Biochemist: This site on the bacterial tRNA-specific adenosine deaminase is crowded with arginines, with nonpolar side chains among them. How does a 65-residue minibinder cover such a surface, when burying a charge without a partner is costly?

The target sequence is: MKNSNDEDLKWMRAALRQAAAAERREEVPVGSVVVLNGEIIGRGYNLRETSHDPTSHAEIRAIRQATRRLGDWRLDGATIYITLEPCLMCMGAIKNARISRLVFGASDPKQGASKLATRARAAKDGNDKPLEVCGGVLADEASVQLKNFFRHRRSKARRS

The starting binder is: NDLDEDLREDDEILPNITAEEALSDLRFLARRYGKDSRRFRRHARRYYERFRDEAGEQFLEILRQ

Modelled complex:
Amino acid sequence: MKNSNDEDLKWMRAALRQAAAAERREEVPVGSVVVLNGEIIGRGYNLRETSHDPTSHAEIRAIRQATRRLGDWRLDGATIYITLEPCLMCMGAIKNARISRLVFGASDPKQGASKLATRARAAKDGNDKPLEVCGGVLADEASVQLKNFFRHRRSKARRS
Amino acid sequence: NDLDEDLREDDEILPNITAEEALSDLRFLARRYGKDSRRFRRHARRYYERFRDEAGEQFLEILRQ
Repeated sequence: MKNSNDEDLKWMRAALRQAAAAERREEVPVGSVVVLNGEIIGRGYNLRETSHDPTSHAEIRAIRQATRRLGDWRLDGATIYITLEPCLMCMGAIKNARISRLVFGASDPKQGASKLATRARAAKDGNDKPLEVCGGVLADEASVQLKNFFRHRRSKARRS
Repeated sequence: NDLDEDLREDDEILPNITAEEALSDLRFLARRYGKDSRRFRRHARRYYERFRDEAGEQFLEILRQ
């Protein structure tokens, strides 16, 4: 009955480890993994500042790795895990990749766009697959990681 | 240099993974590309070097199969 929740915790922890990689690079700690058939096929962490690329979000990088590993742009049946609620851009990428399920950690009241997928009708371009959305998985851990990052940046800025 | 490093991280060598995840990656790559492929062999070498103290025997078992 709750076995999917146990797997979601496992995969969200993997996404949180990717977020820690972003944090070590002084990037906002957002991480993502793409899972298909019980295996991680793509991983990504936020690299926007380092790559000078506003699209270099954890989700985009995880999707790109997954598609390259499969040799296919379609990720039908995959679940994507993201430590922070995806923005509008990443919701579009998730839909375009035909990902079946989205799981996220912390909500993002400023830029989160997950509600658009759950309230939108099937895409007018003929995609009839509804995206399942589940938020709040390890949300406290994800939130603490973000808060610690921004607290550390404020402390560092005050000393320099 | 930024492009080269990012592409290597995304395609070849992944940060902040566990030994269990590395083993799972090798099993996937073996099924998808075969154990004699360049992609599998590169990952197997790097993951073994990285995790040999923690899980070396498990990696060797994959290579023997």

Structural biologist: We can follow that through mutations, comparing each step with the baseline, the best design so far. All structures and outcomes here are predictions, with no measured affinities behind them.

Biochemist: Start with D25E and Y33F, both in the binder's second helix.

Structural biologist: The modelled interface deteriorates. Asp25 forms salt bridges with target Arg43 and Arg69, and Tyr33 hydrogen-bonds to the backbone of Arg69. Lengthening the acid and removing the hydroxyl could disturb either interaction, but the variant has no reliable placement to show which.

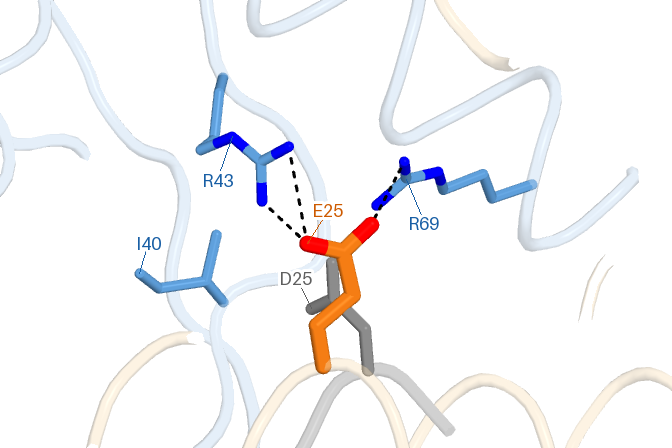
D25E near Ile40, Arg43 and Arg69, with the old side chain gray, the new one orange and target residues blue. In every panel, a dashed line is a polar contact in that particular model; the text counts only contacts that most of the models share.

Biochemist: What about D10W with E20W?

Structural biologist: Again the modelled interface deteriorates. Asp10, in the first helix, makes a backbone hydrogen bond to target Gln65, while Glu20 has no stable partner. The new pose is uncertain, though trading acids for bulky indoles may weaken the predicted attraction to the arginines.

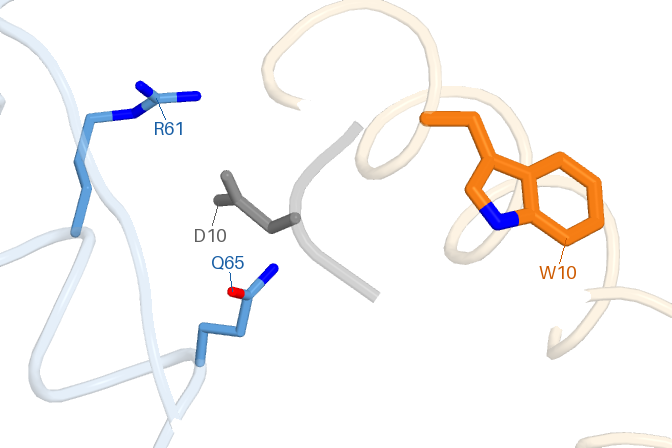
D10W overlaid on the earlier pose, near target Arg61 and Gln65.

Biochemist: And small side chains, D10S with T18S?

Structural biologist: The modelled interface deteriorates here too, leaving the binder's position unresolved. Thr18, in the loop between the helices, rests against target Arg17. Serine lacks its methyl group, and Asp10's charge goes at the same time, so either loss could matter.

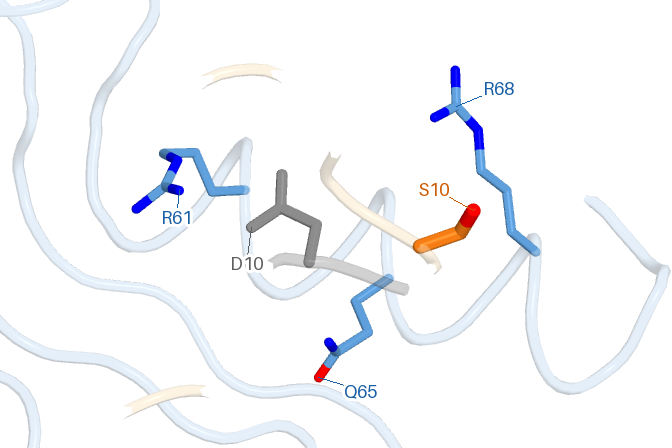
D10S near target Arg61, Gln65 and Arg68.

Biochemist: How do N16W and D25N fare?

Structural biologist: They make the modelled interface deteriorate. Asn16, ending the first helix, hydrogen-bonds to target Arg24 and the backbone of Arg17. Tryptophan probably cannot copy that arrangement, and Asn25 has no charge for salt bridges. Without a dependable pose, both explanations remain tentative.

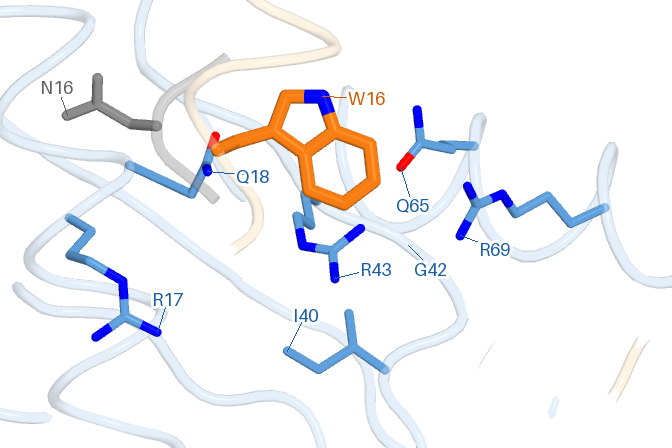
N16W overlaid on the earlier pose, with target residues including Arg17, Gln18 and Arg43.

Biochemist: Suppose D25E comes with P15E.

Structural biologist: The modelled interface holds about level, so the baseline stays. Glu25 keeps the bridges to target Arg43 and Arg69. Glu15 gives up proline's contacts with target Gln18, Ala21 and Tyr45, while binder Asp6 and Glu9 pick up target Arg68. The gains and losses may cancel.

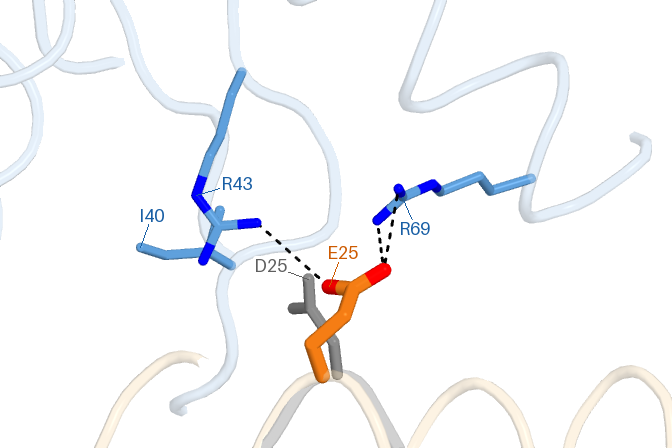
D25E near target Ile40, Arg43 and Arg69.

Biochemist: Next, D11L and E21P?

Structural biologist: With these, the modelled interface deteriorates and no clear pose emerges. Asp11 pairs with target Arg68, while Glu21 pairs with target Arg17 and lies against Ile40. Neither replacement can form a salt bridge, and proline may also distort the second helix.

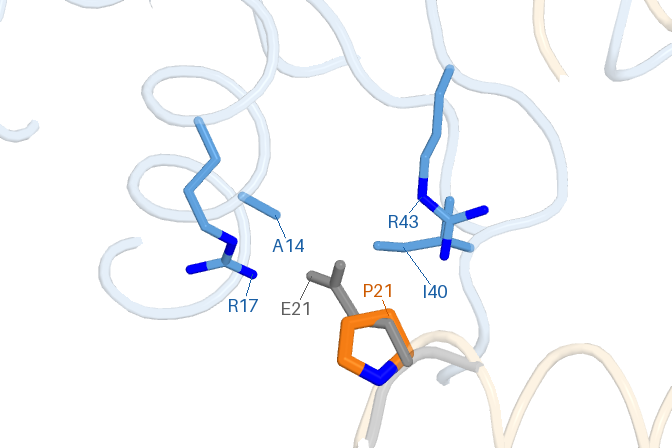
E21P overlaid on the earlier pose, near target Ala14, Arg17, Ile40 and Arg43.

Biochemist: What happens with I13V and N16Y?

Structural biologist: The modelled interface improves greatly, and this becomes the baseline. Ile13 had no consistent contact, but Val13 nestles against target Gln18 and Tyr45. Tyr16 replaces asparagine's polar contacts with a ring spread over target Arg17, Ala20, Ala21 and Arg24, plus a backbone hydrogen bond to Arg17.

Small alanines plausibly leave room for a ring to bury surface between the arginine stems. Elsewhere, binder Glu9 gains target Arg68 and Asp10 gains Arg69, while binder Leu14 and Pro15 lose contacts. Neither mutation can be credited alone.

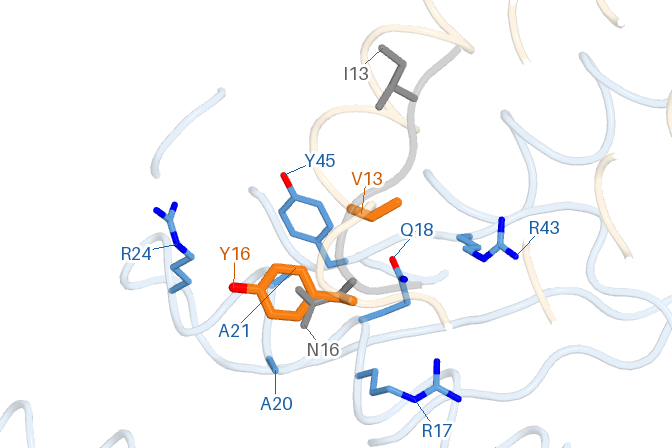
N16Y and I13V among target Arg17, Gln18, Ala20, Ala21, Arg24, Arg43 and Tyr45.

Biochemist: From there, D10S with I17L?

Structural biologist: The modelled interface is essentially unchanged, and neither mutation is kept. Ser10 drops aspartate's links to target Gln65 and Arg69, while Leu17 leans on target Arg43 as isoleucine did. Asp10's contacts seem dispensable, although a new bridge from binder Asp2 to target Arg68 may compensate.

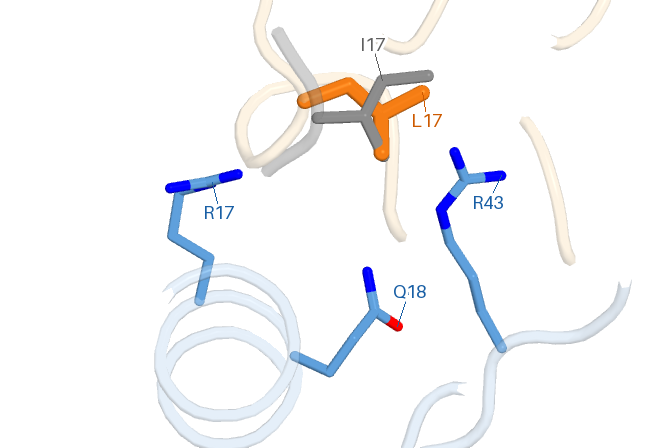
I17L near target Arg17, Gln18 and Arg43.

Biochemist: What do E9R and F28G do?

Structural biologist: The modelled interface deteriorates sharply, with no trustworthy pose. Glu9 engages target Gln65 and Arg68, where arginine would probably be repelled. Phe28, in the second helix, covers target Ile41, Arg69 and Leu70; glycine would leave that patch bare and could loosen the helix.

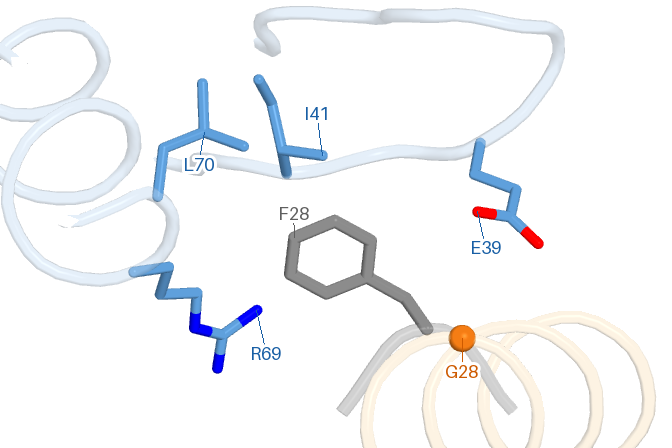
F28G overlaid on the earlier pose, near target Glu39, Ile41, Arg69 and Leu70.

Biochemist: And E21Y with Y33R?

Structural biologist: The modelled interface again deteriorates badly. Tyr21 cannot make glutamate's salt bridge to target Arg17, and Arg33 brings positive charge to where tyrosine met target Arg69. Both look electrostatically unfavorable, though the variant's placement is too doubtful to confirm it.

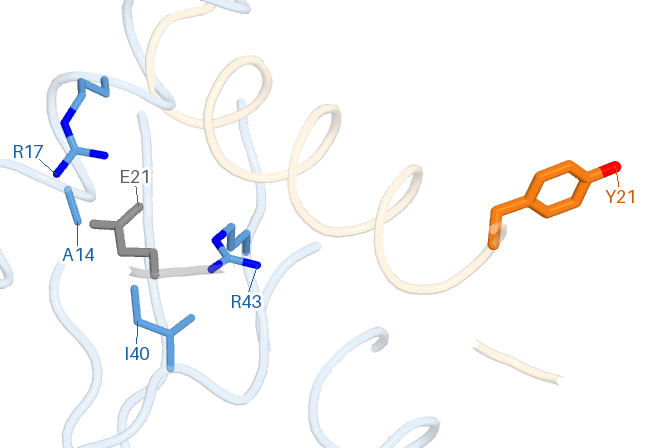
E21Y overlaid on the earlier pose, near target Ala14, Arg17, Ile40 and Arg43.

Biochemist: Take D10L and Y33F together.

Structural biologist: The modelled interface improves, and both enter the baseline. Leu10 makes no lasting contact, and Phe33, lacking tyrosine's hydrogen bond, only grazes target Arg69. Those losses don't explain the gain. Shifts elsewhere might: binder Glu12 settles against target Tyr45, and Glu21 takes over target Arg43 from Asp25.

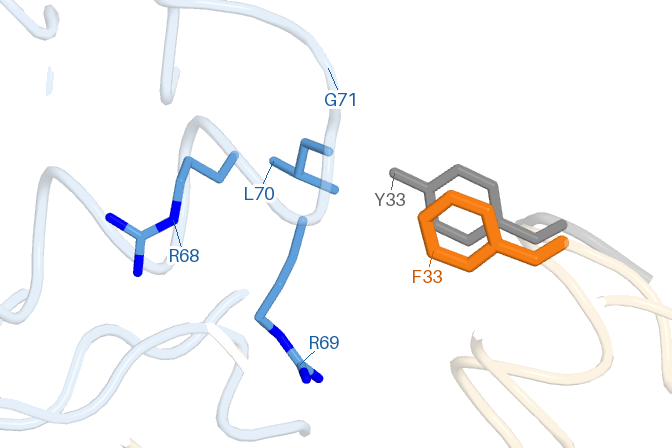
Y33F near target Arg68, Arg69, Leu70 and Gly71.

Biochemist: How about I17L with E21D?

Structural biologist: The modelled interface deteriorates severely. Leu17 still meets target Arg43. Asp21 keeps the bridge to target Arg17 but loses Arg43 and Ile40, and binder Val13 leaves target Gln18. Since I17L was tolerated alongside D10S, the shortened acid is the likelier cause.

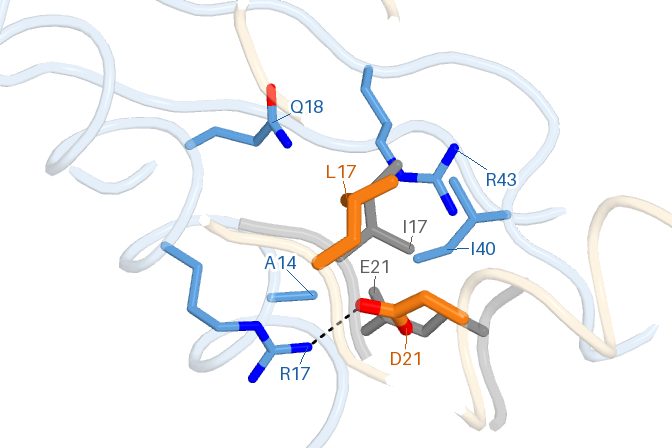
E21D and I17L near target Ala14, Arg17, Gln18, Ile40 and Arg43.

Biochemist: What follows from Y16M and D25T?

Structural biologist: The modelled interface deteriorates. Met16 touches target Ala20, Ala21 and Arg24 but loses tyrosine's hold on Arg17. Thr25 exchanges the salt bridge to target Arg69 for hydrogen bonds to Arg43 and the backbone of Ile40. Losing the ring, the charge or both could account for it.

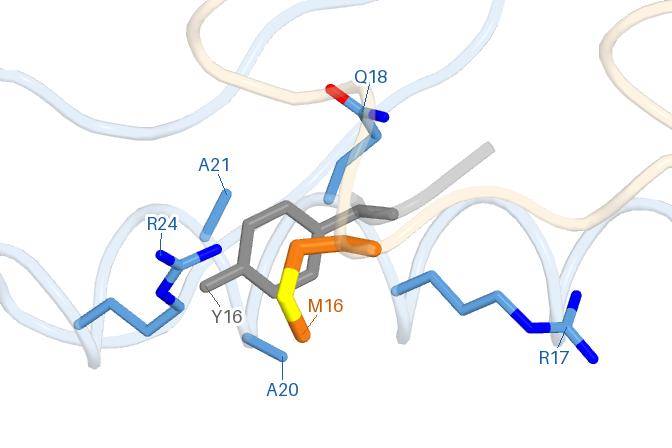
Y16M near target Arg17, Gln18, Ala20, Ala21 and Arg24.

Biochemist: And E9F with Y16R?

Structural biologist: The modelled interface deteriorates steeply, and the binder finds no convincing position. Phe9 cannot reproduce glutamate's polar links to target Gln65 and Arg68. Arg16 would put a positive charge where the ring lay against target Arg17, which probably adds repulsion.

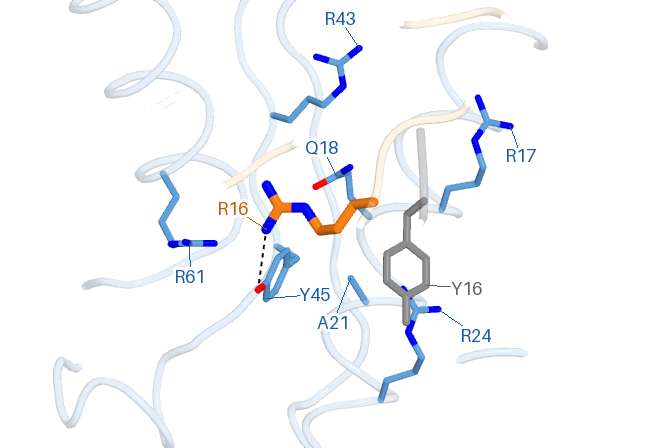
Y16R with target residues including Arg17, Gln18, Ala21 and Arg24.

Biochemist: What about D6S and F28Y?

Structural biologist: There is a large deterioration in the modelled interface. Ser6 removes the charge that paired with target Arg68. Tyr28 adds a hydroxyl to the ring lying against target Arg69 and Leu70, where it may be cramped or poorly solvated. The pose is too uncertain to separate these effects.

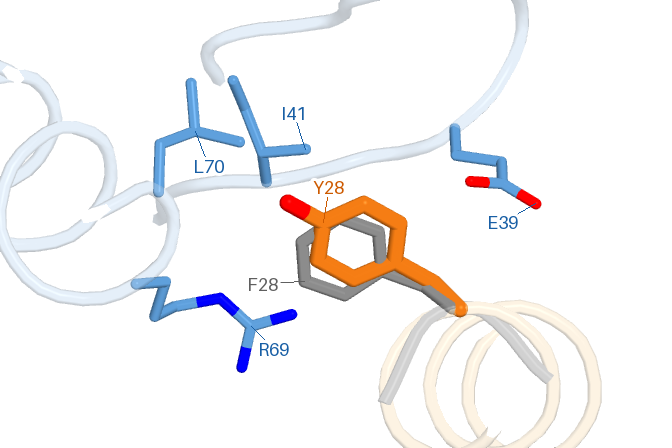
F28Y overlaid on the earlier pose, near target Glu39, Ile41, Arg69 and Leu70.

Biochemist: Now P15E combined with I17L?

Structural biologist: The modelled interface improves, giving a new baseline. Pro15 had no steady partner by this stage, whereas Glu15 forms a salt bridge with target Arg24. Leu17 preserves the contact with target Arg43, whose salt bridge passes from binder Glu21 back to Asp25.

The new charge pair is a plausible reason, but neither mutation appears alone. Glu15 found no partner before Val13 and Tyr16 arrived, so its value may depend on its surroundings.

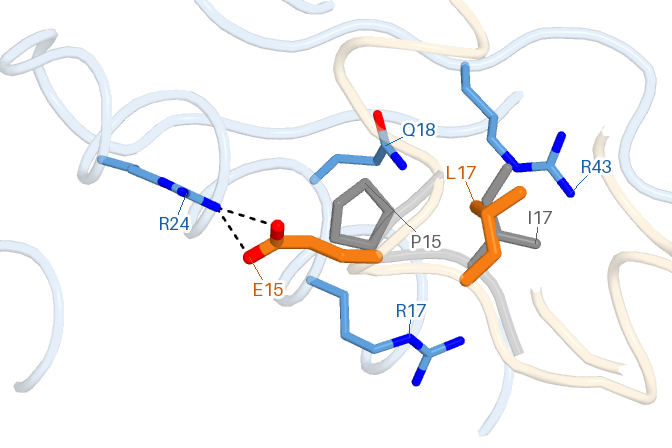
I17L and P15E near target Arg17, Gln18, Arg24 and Arg43.

Biochemist: What if the acids trade lengths, E21D and D25E?

Structural biologist: The modelled interface deteriorates markedly. Asp21 retains target Arg17 and Ile40, and Glu25 bridges Arg69 as well as Arg43, so local contacts don't explain it. Binder Val13 does lose target Gln18, and Tyr16 loses its backbone hydrogen bond to Arg17, suggesting that the first helix sits less well.

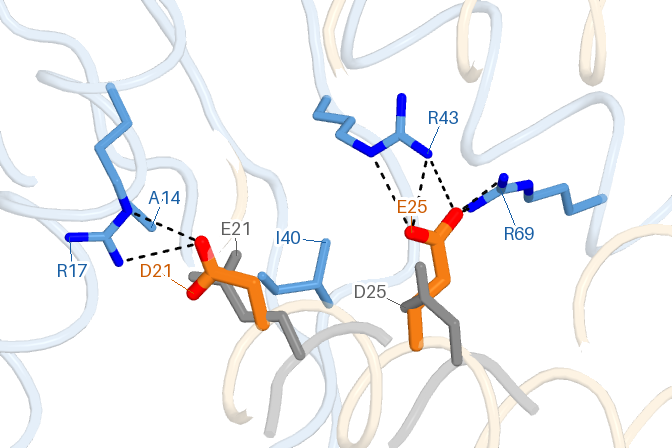
E21D and D25E near target Ala14, Arg17, Ile40, Arg43 and Arg69.

Biochemist: And T18A with E21D?

Structural biologist: Once more the modelled interface deteriorates heavily, this time without a credible pose. Thr18 only brushes target Arg17, whereas Glu21 pairs with it and contacts Ile40. Every variant carrying Asp21 fares much worse, which hints that glutamate's reach matters, though alanine could also alter the loop.

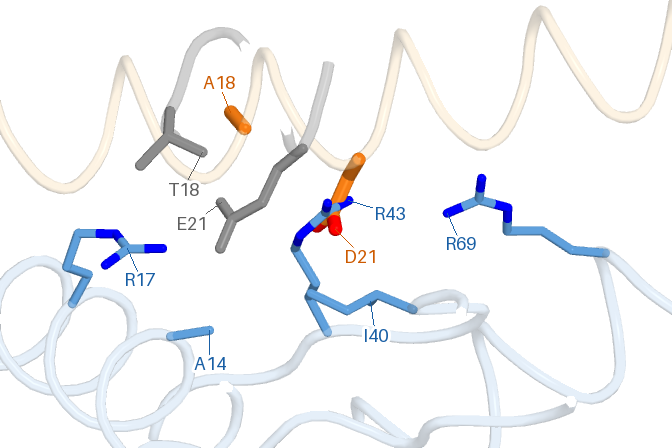
E21D and T18A overlaid on the earlier pose, with target residues including Arg17, Ile40 and Arg43.

Biochemist: What about T18A with D25E?

Structural biologist: The modelled interface deteriorates strongly, and the pose is again unreliable. Asp25 bridges target Arg43, as glutamate managed to in other variants, and Thr18's contact is marginal. The contacts offer little explanation; a change in loop shape is one possibility.

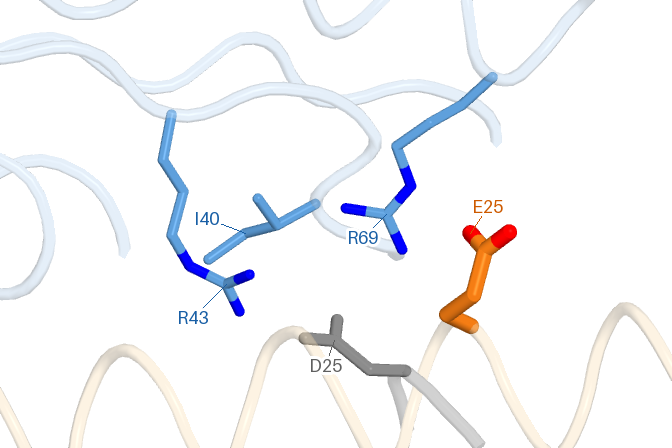
D25E overlaid on the earlier pose, near target Ile40, Arg43 and Arg69.

Biochemist: Which design comes out best overall?

Structural biologist: The one carrying D10L, I13V, P15E, Y16 in place of asparagine through N16Y, I17L and Y33F. Its interface is confidently predicted and far better than the starting model's.

Its sequence is: NDLDEDLRELDEVLEYLTAEEALSDLRFLARRFGKDSRRFRRHARRYYERFRDEAGEQFLEILRQ

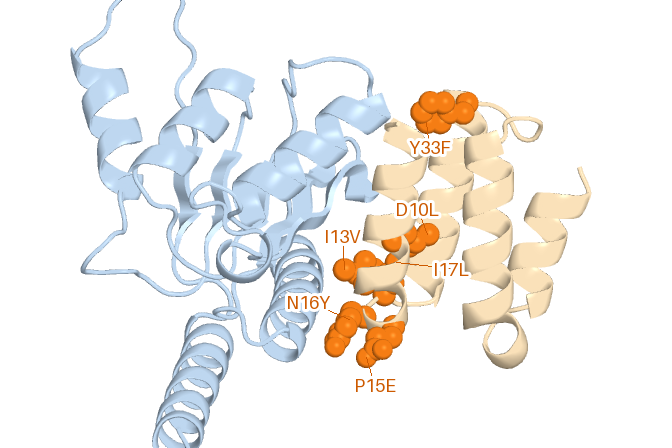
The final complex, with the target pale blue, the binder pale orange and side chains that differ from the start as orange spheres.

Biochemist: So what does this target want from a binder?

Structural biologist: The predictions favor acids facing its arginines, around well-fitted nonpolar contacts. Binder Asp6 and Glu9 pair with target Arg68, Glu12 with Arg61, Glu15 with Arg24, Glu21 with Arg17, and Asp25 with Arg43. Binder Arg31 supplies the opposite charge for target Glu39, and Arg32 hydrogen-bonds to the backbone of target Arg69 and Leu70.

For packing, they favor tyrosine at binder position 16 over target Ala20 and Ala21, valine at 13 against target Gln18 and Tyr45, an aliphatic residue at 17 against target Arg43, and phenylalanine at 28 on target Ile41 and Leu70. Binder positions 10 and 33 can do without polar side chains.

They disfavor shortening or replacing binder Glu21, neutralizing Asp25, changing the rings of Tyr16 or Phe28, trimming Thr18, and putting arginine at 9, 16 or 33. Because the mutations come in pairs, each of these preferences is an inference.